# Substitutions in an antibody Fv against ribonuclease VapC

The target was the bacterial ribonuclease VapC: MIVLDTHAWVWWATSSPRLSKNAAKAIHAARGVYVSAISCWEVAMLVAKGRLIFDRDVERWLELALKLPGIELVPLSLRIAVRSASLEEGFLGDPADCIIVATALEYGWVIVSKDQRIRSYPHVRAIW

The starting binder, numbered sequentially along each chain, was: VH: QITLKESGPTLVKPTQTLTLTCSFSGFSVSDKRVIAGWIRQPPGKALEWLALIVGNDYKYHTTSLKTRLTISKDTSKNQVVLTMTNMDPVDTATYYCARGLYDYSLSERGMDIWGQGTTVTVSS VL: ELVLTQPPSVSAAPGQKVTISCSGSSSSLDLLGVSWYQQLPGTAPKLLIYDDSKRPSGIPDRFSGSKSGTSATLGITGLQTGDEADYYCGTFDDKSEQWVFGGGTELTVL

Predicted complex (target, then binder):
């Protein structure tokens, strides 16, 4: 079981060469691939700020990206929300990163992420 | 074949407002993937980014000058316009416009086309 | 706010190899695409490298780029006197929502 951070999800959904070969292998091999609801918000914000551009409406794009084989959406639960605010050892990520890390910790999942702050956080397992 | 050209006054007095225009040839400023920016360079100094406007007209400004800067598109003229208020002698610089392209992969393609620059002197 | 730090100057003889570093003040640089610009005396900057290592059409392969962690590097091999210029790294920092240039590096070819 794995959870993708927002960059990894966008790169997977767009078949981007920026997704590492090791990350792609992990996504192909996983029995379940999860995406946090906070990643939907991050994608929508990047589109609203003109930093990410699609050939269709962002809501339509998100619907299609969530329908990719093996992808499942994880809601922001009360337990994940609270856990994201109390991550041990002073995790330095932004709020969306904190939610993704808390999601992985809550379920014991591995995170697929290029982000060095996630990869160097000792309490979570990461693949890149 | 794709070019940018800056135009505007070369001499302004302190406290005046500077308006610079960047004219685009060979591509449309209204293309959603296009970003346009303004960069200045004081004599003998480093490049300093000023402002950026993206395909959906979202705007970014350097924090130190944000209250003095306005960037906009005029799609009917295929132009980008920079306005800078309250000019001071320290604002003497060469002003460049530049464009870049975004793609779907969150990848920065950089500023791939630059104008030749226009030198603006601020002097009483 | 992300700061990009470059050495103020580098020098090497014709035919030699030189590298120019661009160090980010934040680990977020690893996620960002770094571009490199050449500015010959009296001219506008010209894009040499984008997305860390890609060359636009018309840039010779003796110019190369790489990035590891918080540091990006421009490599120039087979130095020519025409390579004397200022070199800048740049990126857009999504967190501070600002474009950032390095302070520039003056290359002298002896």

All structures and binding effects described here were inferred by computation rather than observed in experiments.

## Trial 1: VL Ser28Phe/Phe92Tyr

VL Ser28Phe/Phe92Tyr seemed to hurt predicted binding. VL Ser28 had made no steady contact, while VL Phe92 had rested against target Arg51. Both substitutions added bulk, but the variant could not be placed reliably on the target, so its contacts offered no explanation. The starting sequence remained the working design.

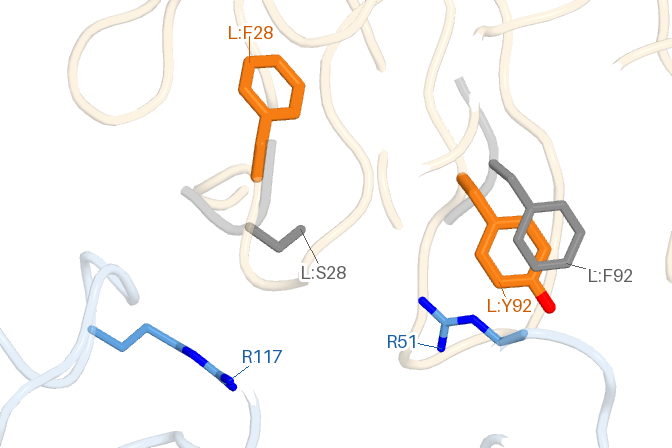
VL Ser28Phe/Phe92Tyr is shown with target Arg51 and Arg117, with old side chains gray, new ones orange and target residues blue. In every panel, a dashed line is a polar contact in that particular model; some don't hold up in repeat predictions, and the text doesn't count them.

## Trial 2: VH Tyr102Leu

With VH Tyr102Leu, binding was predicted to improve. The tyrosine, in CDR-H3, had lain against target Gly50 and Arg51 and hydrogen-bonded to Arg51. Leucine kept only the packing against Arg51. A hydrogen bond at an interface must compete with water, and this one was apparently dispensable; a smaller side chain may simply have fitted better. VH Leu102 entered the working design.

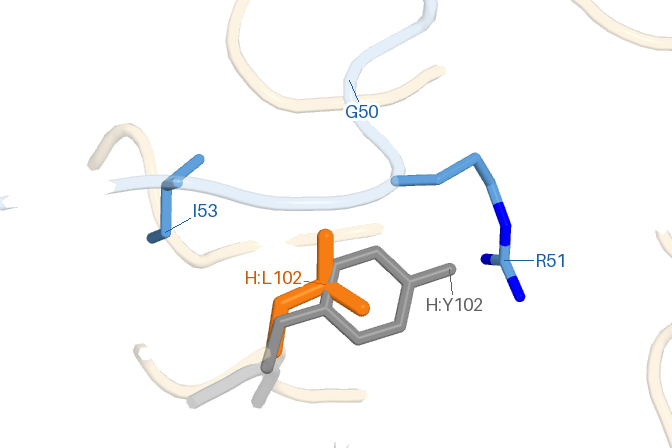
VH Tyr102Leu is shown with target Gly50, Arg51 and Ile53.

## Trial 3: VH Leu102Tyr/VL Leu31Ile

On this prediction, VH Leu102Tyr/VL Leu31Ile made binding weaker. The restored tyrosine regained its hydrogen bond to target Arg51. VL Ile31 lay against target Lys114 and Asp115, whereas the leucine had met target His7, and VL Lys95 gained a salt bridge to target Asp94. The previous trial made tyrosine the likelier cause, although isoleucine was not tested separately. Neither substitution was kept.

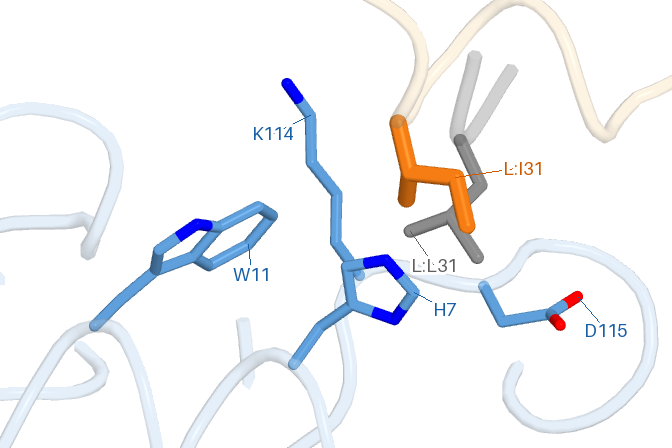
VL Leu31Ile is shown with target His7, Trp11, Lys114 and Asp115.

## Trial 4: VL Ser27Tyr/Phe92Asp

VL Ser27Tyr/Phe92Asp left the modelled hold on the target about as it was. VL Ser27 had grazed target Gln116 and Arg117, while tyrosine found no lasting partner. VL Asp92 replaced aromatic packing against target Arg51 with a salt bridge. Elsewhere, VL Asp30 engaged target Lys114 and VL Lys95 paired with target Asp94. The new contacts brought no net benefit, and the working design stood.

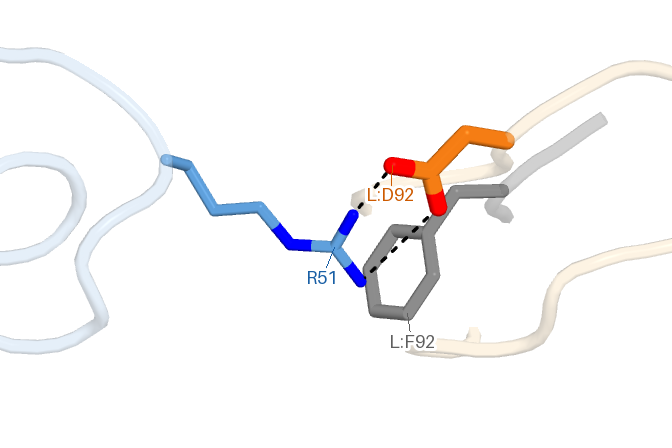
VL Phe92Asp is shown with target Arg51.

## Trial 5: VL Asp30Glu/Asp52Asn

VL Asp30Glu/Asp52Asn appeared to harm predicted binding. VL Asp30 had leaned on target Gln116, and the longer glutamate formed a salt bridge with target Arg119. VL Asn52 brushed target Arg18, where aspartate had made no steady contact. VH Ser105 also lost its backbone hydrogen bond to target Trp11. That loss, or the removal of a negative charge near an arginine, may have outweighed the new bridge. The pair was dropped.

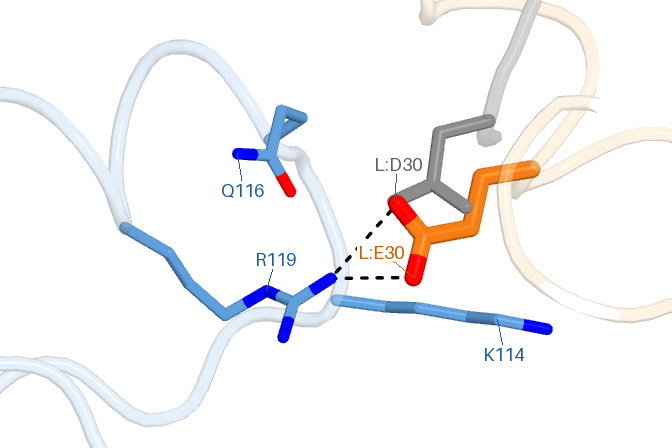
VL Asp30Glu is shown with target Lys114, Gln116 and Arg119.

## Trial 6: VH Tyr60Thr/VH Ser107Phe/VL Asp30Glu

With VH Tyr60Thr/VH Ser107Phe/VL Asp30Glu, binding was predicted to be severely compromised. VH Tyr60 had hydrogen-bonded to the backbone of target Lys49 and packed against target Arg51. VH Ser107 had skimmed target Arg18, and VL Asp30 had met target Gln116. Threonine was plausibly too short to replace tyrosine, but no dependable complex emerged and the three effects could not be separated. None was carried forward.

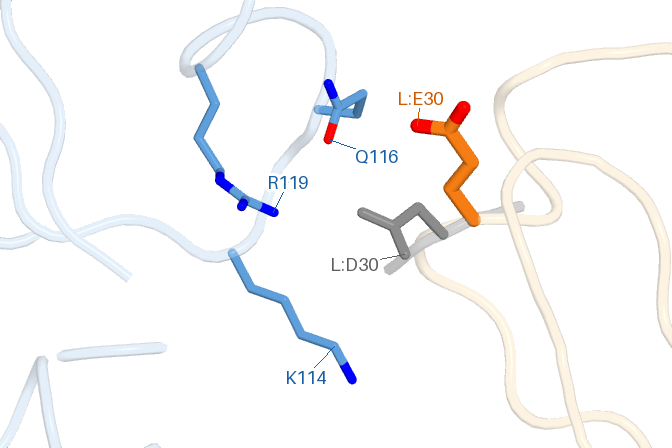
VL Asp30Glu is shown with target Lys114, Gln116 and Arg119.

## Trial 7: VH Lys32Arg

By this prediction, VH Lys32Arg made little difference to binding. The CDR-H1 lysine had only just reached target Ile53, whereas arginine hydrogen-bonded to the backbone of target Phe54. The charge was unchanged, and the cost of immobilizing a long side chain may have offset the new bond. The working design kept lysine.

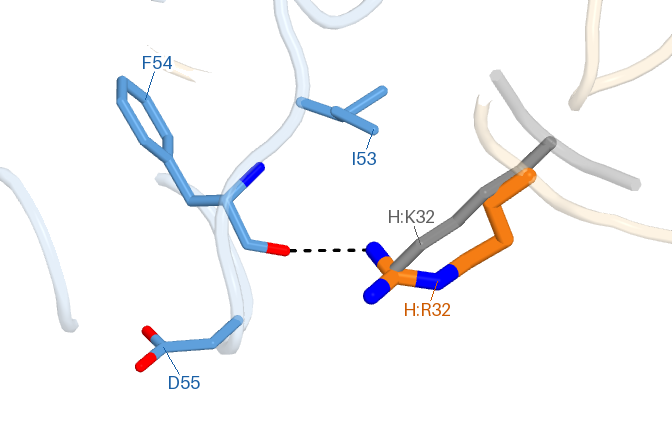
VH Lys32Arg is shown with target Ile53, Phe54 and Asp55.

## Trial 8: VH Leu106Tyr/VL Gly33Ala

VH Leu106Tyr/VL Gly33Ala tightened the computed hold on the target. In CDR-H3, VH Leu106 had nestled against target His7, Val10 and Leu52. Tyrosine kept those partners, reached target Leu46 and hydrogen-bonded to His7. VL Ala33 lightly touched target Arg18, where glycine had lacked a steady contact, and VH Ser105 lost its backbone bond to target Trp11. Either substitution could have supplied the gain, and both joined the working design.

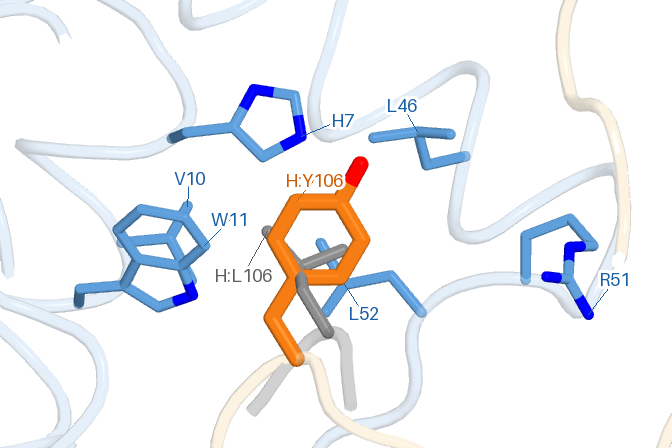
VH Leu106Tyr is shown with target His7, Val10, Trp11, Leu46, Arg51 and Leu52.

## Trial 9: VH Tyr60Pro/VL Phe92Arg

VH Tyr60Pro/VL Phe92Arg seemed to damage predicted binding greatly. Both aromatic rings had pressed against target Arg51, and the tyrosine had also bonded to the backbone of target Lys49. Proline could not supply that bond, and arginine risked repelling Arg51. These remained chemical inferences, because the variant had no trustworthy bound arrangement. The pair was discarded.

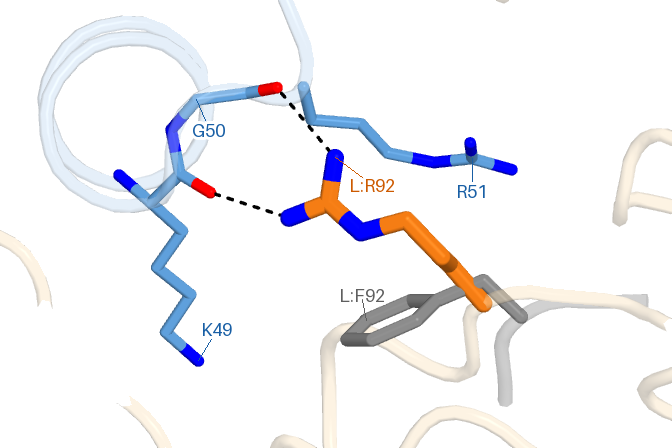
VL Phe92Arg is shown with target Lys49, Gly50 and Arg51.

## Trial 10: VH Val54Ala/VH Leu102Gln/VL Leu31Ile

With VH Val54Ala/VH Leu102Gln/VL Leu31Ile, binding was expected to improve. VH Ala54 preserved valine's contact with target Gly50. VH Leu102 had packed against target Arg51 and Ile53; glutamine kept Ile53 and hydrogen-bonded to the target backbone at Gly50 and Arg51. VL Ile31 retained target Lys114, gave up target His7 and Asp115, and bonded through its own backbone to target Arg18. All three were carried forward, with no single one earning the credit.

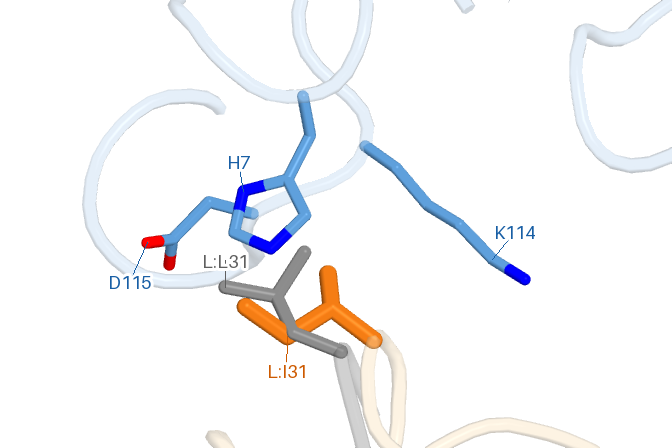
VL Leu31Ile is shown with target His7, Lys114 and Asp115.

## Trial 11: VH Gln102Leu

On this prediction, VH Gln102Leu made binding essentially no different. Leucine lost both bonds to the target backbone and again rested against target Arg51 and Ile53. Nonpolar packing apparently served about as well as glutamine's hydrogen bonds, suggesting that the preceding gain owed more to VH Ala54, VL Ile31 or both. Glutamine stayed.

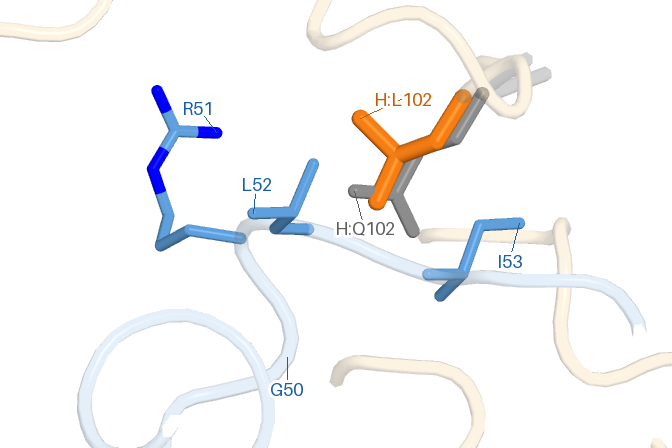
VH Gln102Leu is shown with target Gly50, Arg51, Leu52 and Ile53.

## Trial 12: VH Tyr104Leu

VH Tyr104Leu left the predicted hold looser than that of the working design. This CDR-H3 tyrosine had spanned target Ile53, Phe54 and Asp55, but leucine covered only the first two. VH Gln102 gained packing against target Arg51 without making up the difference. The long, flat aromatic side chain probably suited this stretch of loop better, and it was retained.

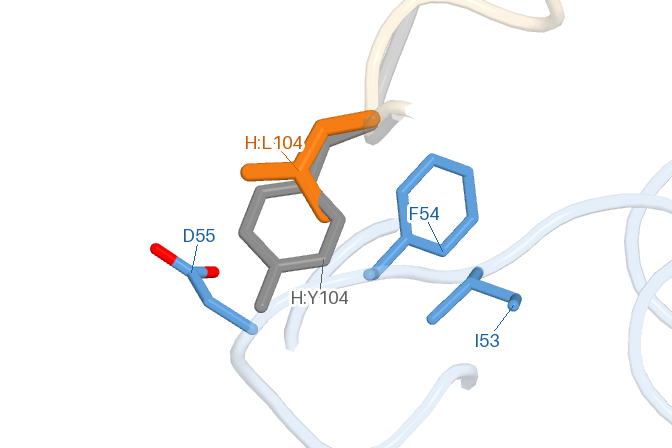
VH Tyr104Leu is shown with target Ile53, Phe54 and Asp55.

## Trial 13: VL Phe92Asp

VL Phe92Asp, now alone, seemed to hurt computed binding. Aspartate again traded packing against target Arg51 for a salt bridge, but VH Glu108 and VL Asp94 both lost their bridges to that arginine. The added acid may have displaced existing partners, and new contacts from VH Gln102, VL Ser27 and VL Ile31 did not compensate. Its neutral showing in trial 4 had involved a companion substitution and an earlier working design. Phenylalanine stayed.

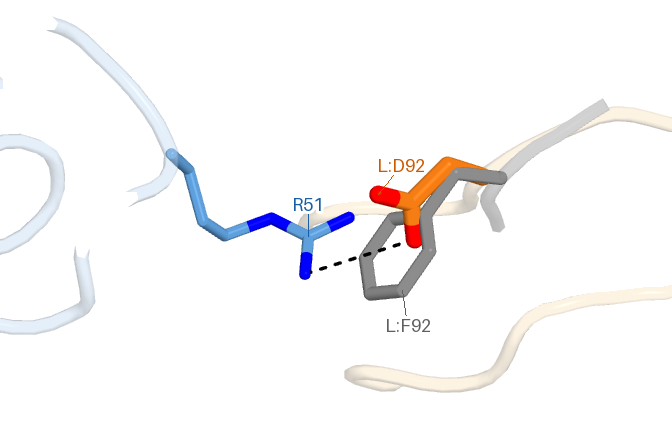
VL Phe92Asp is shown with target Arg51.

## Trial 14: VH Tyr106Ala

With VH Tyr106Ala, binding was predicted to improve. Alanine gave up the hydrogen bond to target His7 and the packing against target His7, Val10, Leu46 and Leu52, merely grazing Val10 and Leu52. VL Glu97 also stopped packing against target Lys49. The contacts did not explain the gain, though the result cautioned against crediting tyrosine for trial 8. VH Ala106 entered the working design.

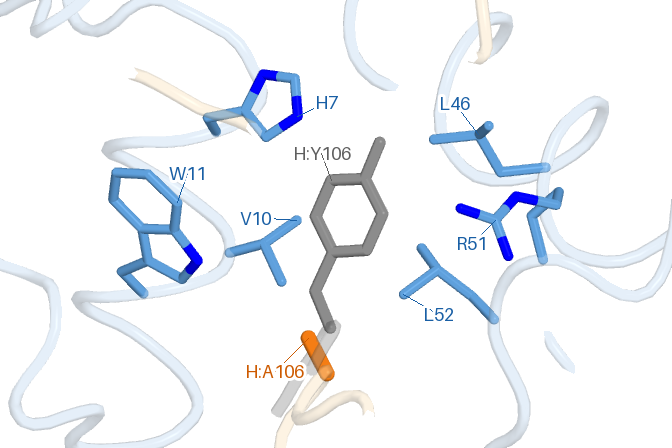
VH Tyr106Ala is shown with target His7, Val10, Trp11, Leu46, Arg51 and Leu52.

## Trial 15: VL Glu97Tyr

As modelled, VL Glu97Tyr made binding weaker. The CDR-L3 glutamate had formed a salt bridge with target Lys49, which tyrosine replaced with a hydrogen bond and packing. VH Tyr60 also gained packing against that lysine, and VL Lys95 paired with target Asp94. Target Lys49 apparently favored an opposite charge over broader neutral contact, and glutamate was kept.

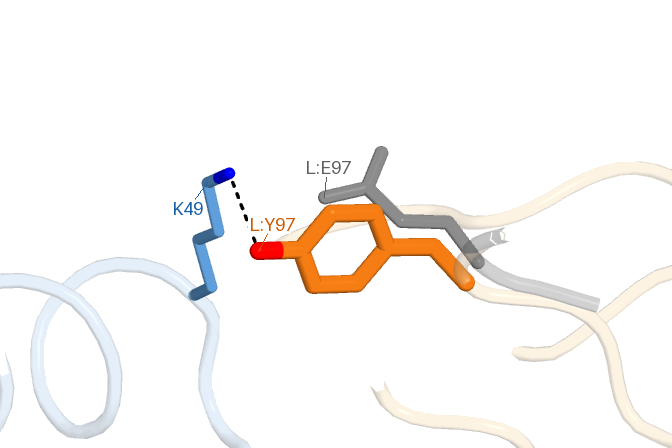
VL Glu97Tyr is shown with target Lys49.

## Trial 16: VH Tyr60Gly

VH Tyr60Gly loosened the predicted hold on the target. Glycine lost both the hydrogen bond to the backbone of target Lys49 and the packing against target Arg51. VH Ala54, also in CDR-H2, lost contact with target Gly50, hinting that the tyrosine helped seat the loop. Unlike trials 6 and 9, this trial isolated the position. Tyrosine remained.

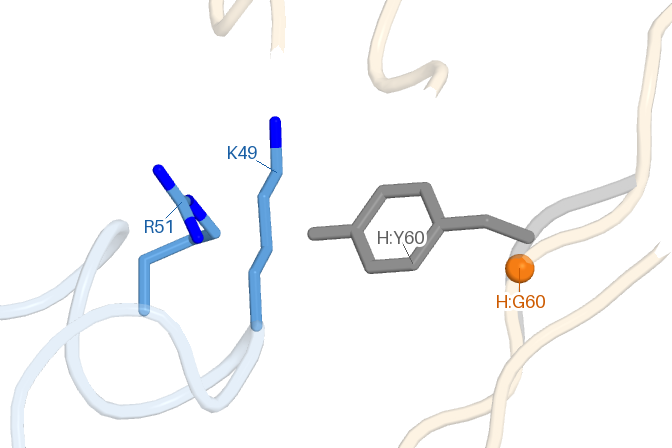
VH Tyr60Gly is shown with target Lys49 and Arg51.

## Trial 17: VH Glu108Pro/VL Asp30Ser

VH Glu108Pro/VL Asp30Ser appeared to impair predicted binding. Proline lost the salt bridge to target Arg51. VL Asp30 had engaged target Lys114 and formed a salt bridge with target Arg119, whereas serine lay against target Gln116 and bonded to its backbone. VH Gln102 lost its bond to target Gly50 and VH Tyr104 left target Asp55, suggesting a shifted CDR-H3. Removing two acids from a basic surface was probably costly, even though VL Lys67 no longer sat near the like-charged target Arg18. Neither substitution was kept.

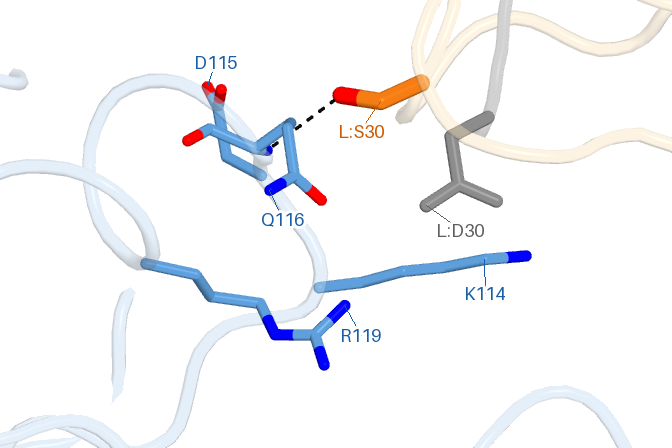
VL Asp30Ser is shown with target Lys114, Asp115, Gln116 and Arg119.

## The final design

The best design overall came from trial 14 and was predicted to bind far better than the start. It carried VH Val54Ala/Tyr102Gln/Leu106Ala and VL Leu31Ile/Gly33Ala, and its interface was modelled with confidence.

Its sequence was: VH: QITLKESGPTLVKPTQTLTLTCSFSGFSVSDKRVIAGWIRQPPGKALEWLALIAGNDYKYHTTSLKTRLTISKDTSKNQVVLTMTNMDPVDTATYYCARGLQDYSASERGMDIWGQGTTVTVSS VL: ELVLTQPPSVSAAPGQKVTISCSGSSSSLDILAVSWYQQLPGTAPKLLIYDDSKRPSGIPDRFSGSKSGTSATLGITGLQTGDEADYYCGTFDDKSEQWVFGGGTELTVL

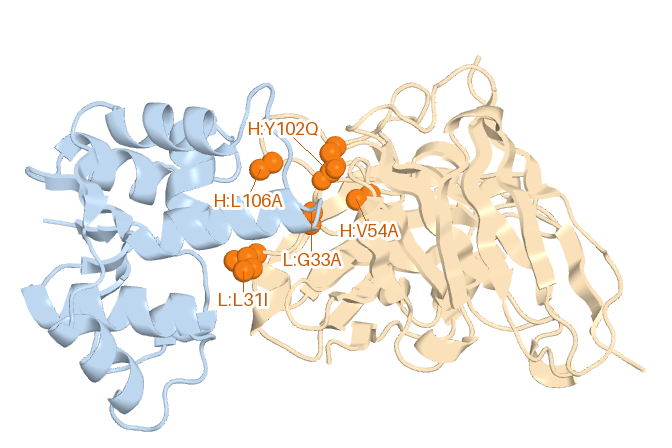
The whole final complex is shown with the target pale blue, the binder pale orange and side chains that differ from the start as orange spheres.

## What this target wanted from a binder

The predictions favored a binder that surrounded the target stretch from Val47 to Asp55, especially Arg51. Three aromatic residues each outperformed a single replacement: VH Tyr60 at target Lys49 and Arg51, VL Phe92 at Arg51, and VH Tyr104 along target Ile53 to Asp55.

They also favored acids opposite the target's basic residues. The clearest case was VL Glu97 at target Lys49. VH Glu108 and VL Asp30, facing target Arg51 and Arg119, lost their charges only together. VL Asp94 at target Arg51, and VL Asp51 and Asp52 at target Arg18, fitted the pattern without being tested individually.

Elsewhere, less bulk was preferred: leucine or glutamine at VH 102, and alanine over tyrosine at VH 106. VH Ala54, VL Ile31 and VL Ala33 were supported only as parts of combinations. The predictions argued against removing the three aromatic residues, neutralizing the acid facing target Lys49, or crowding another acid around target Arg51, even when the change created new contacts.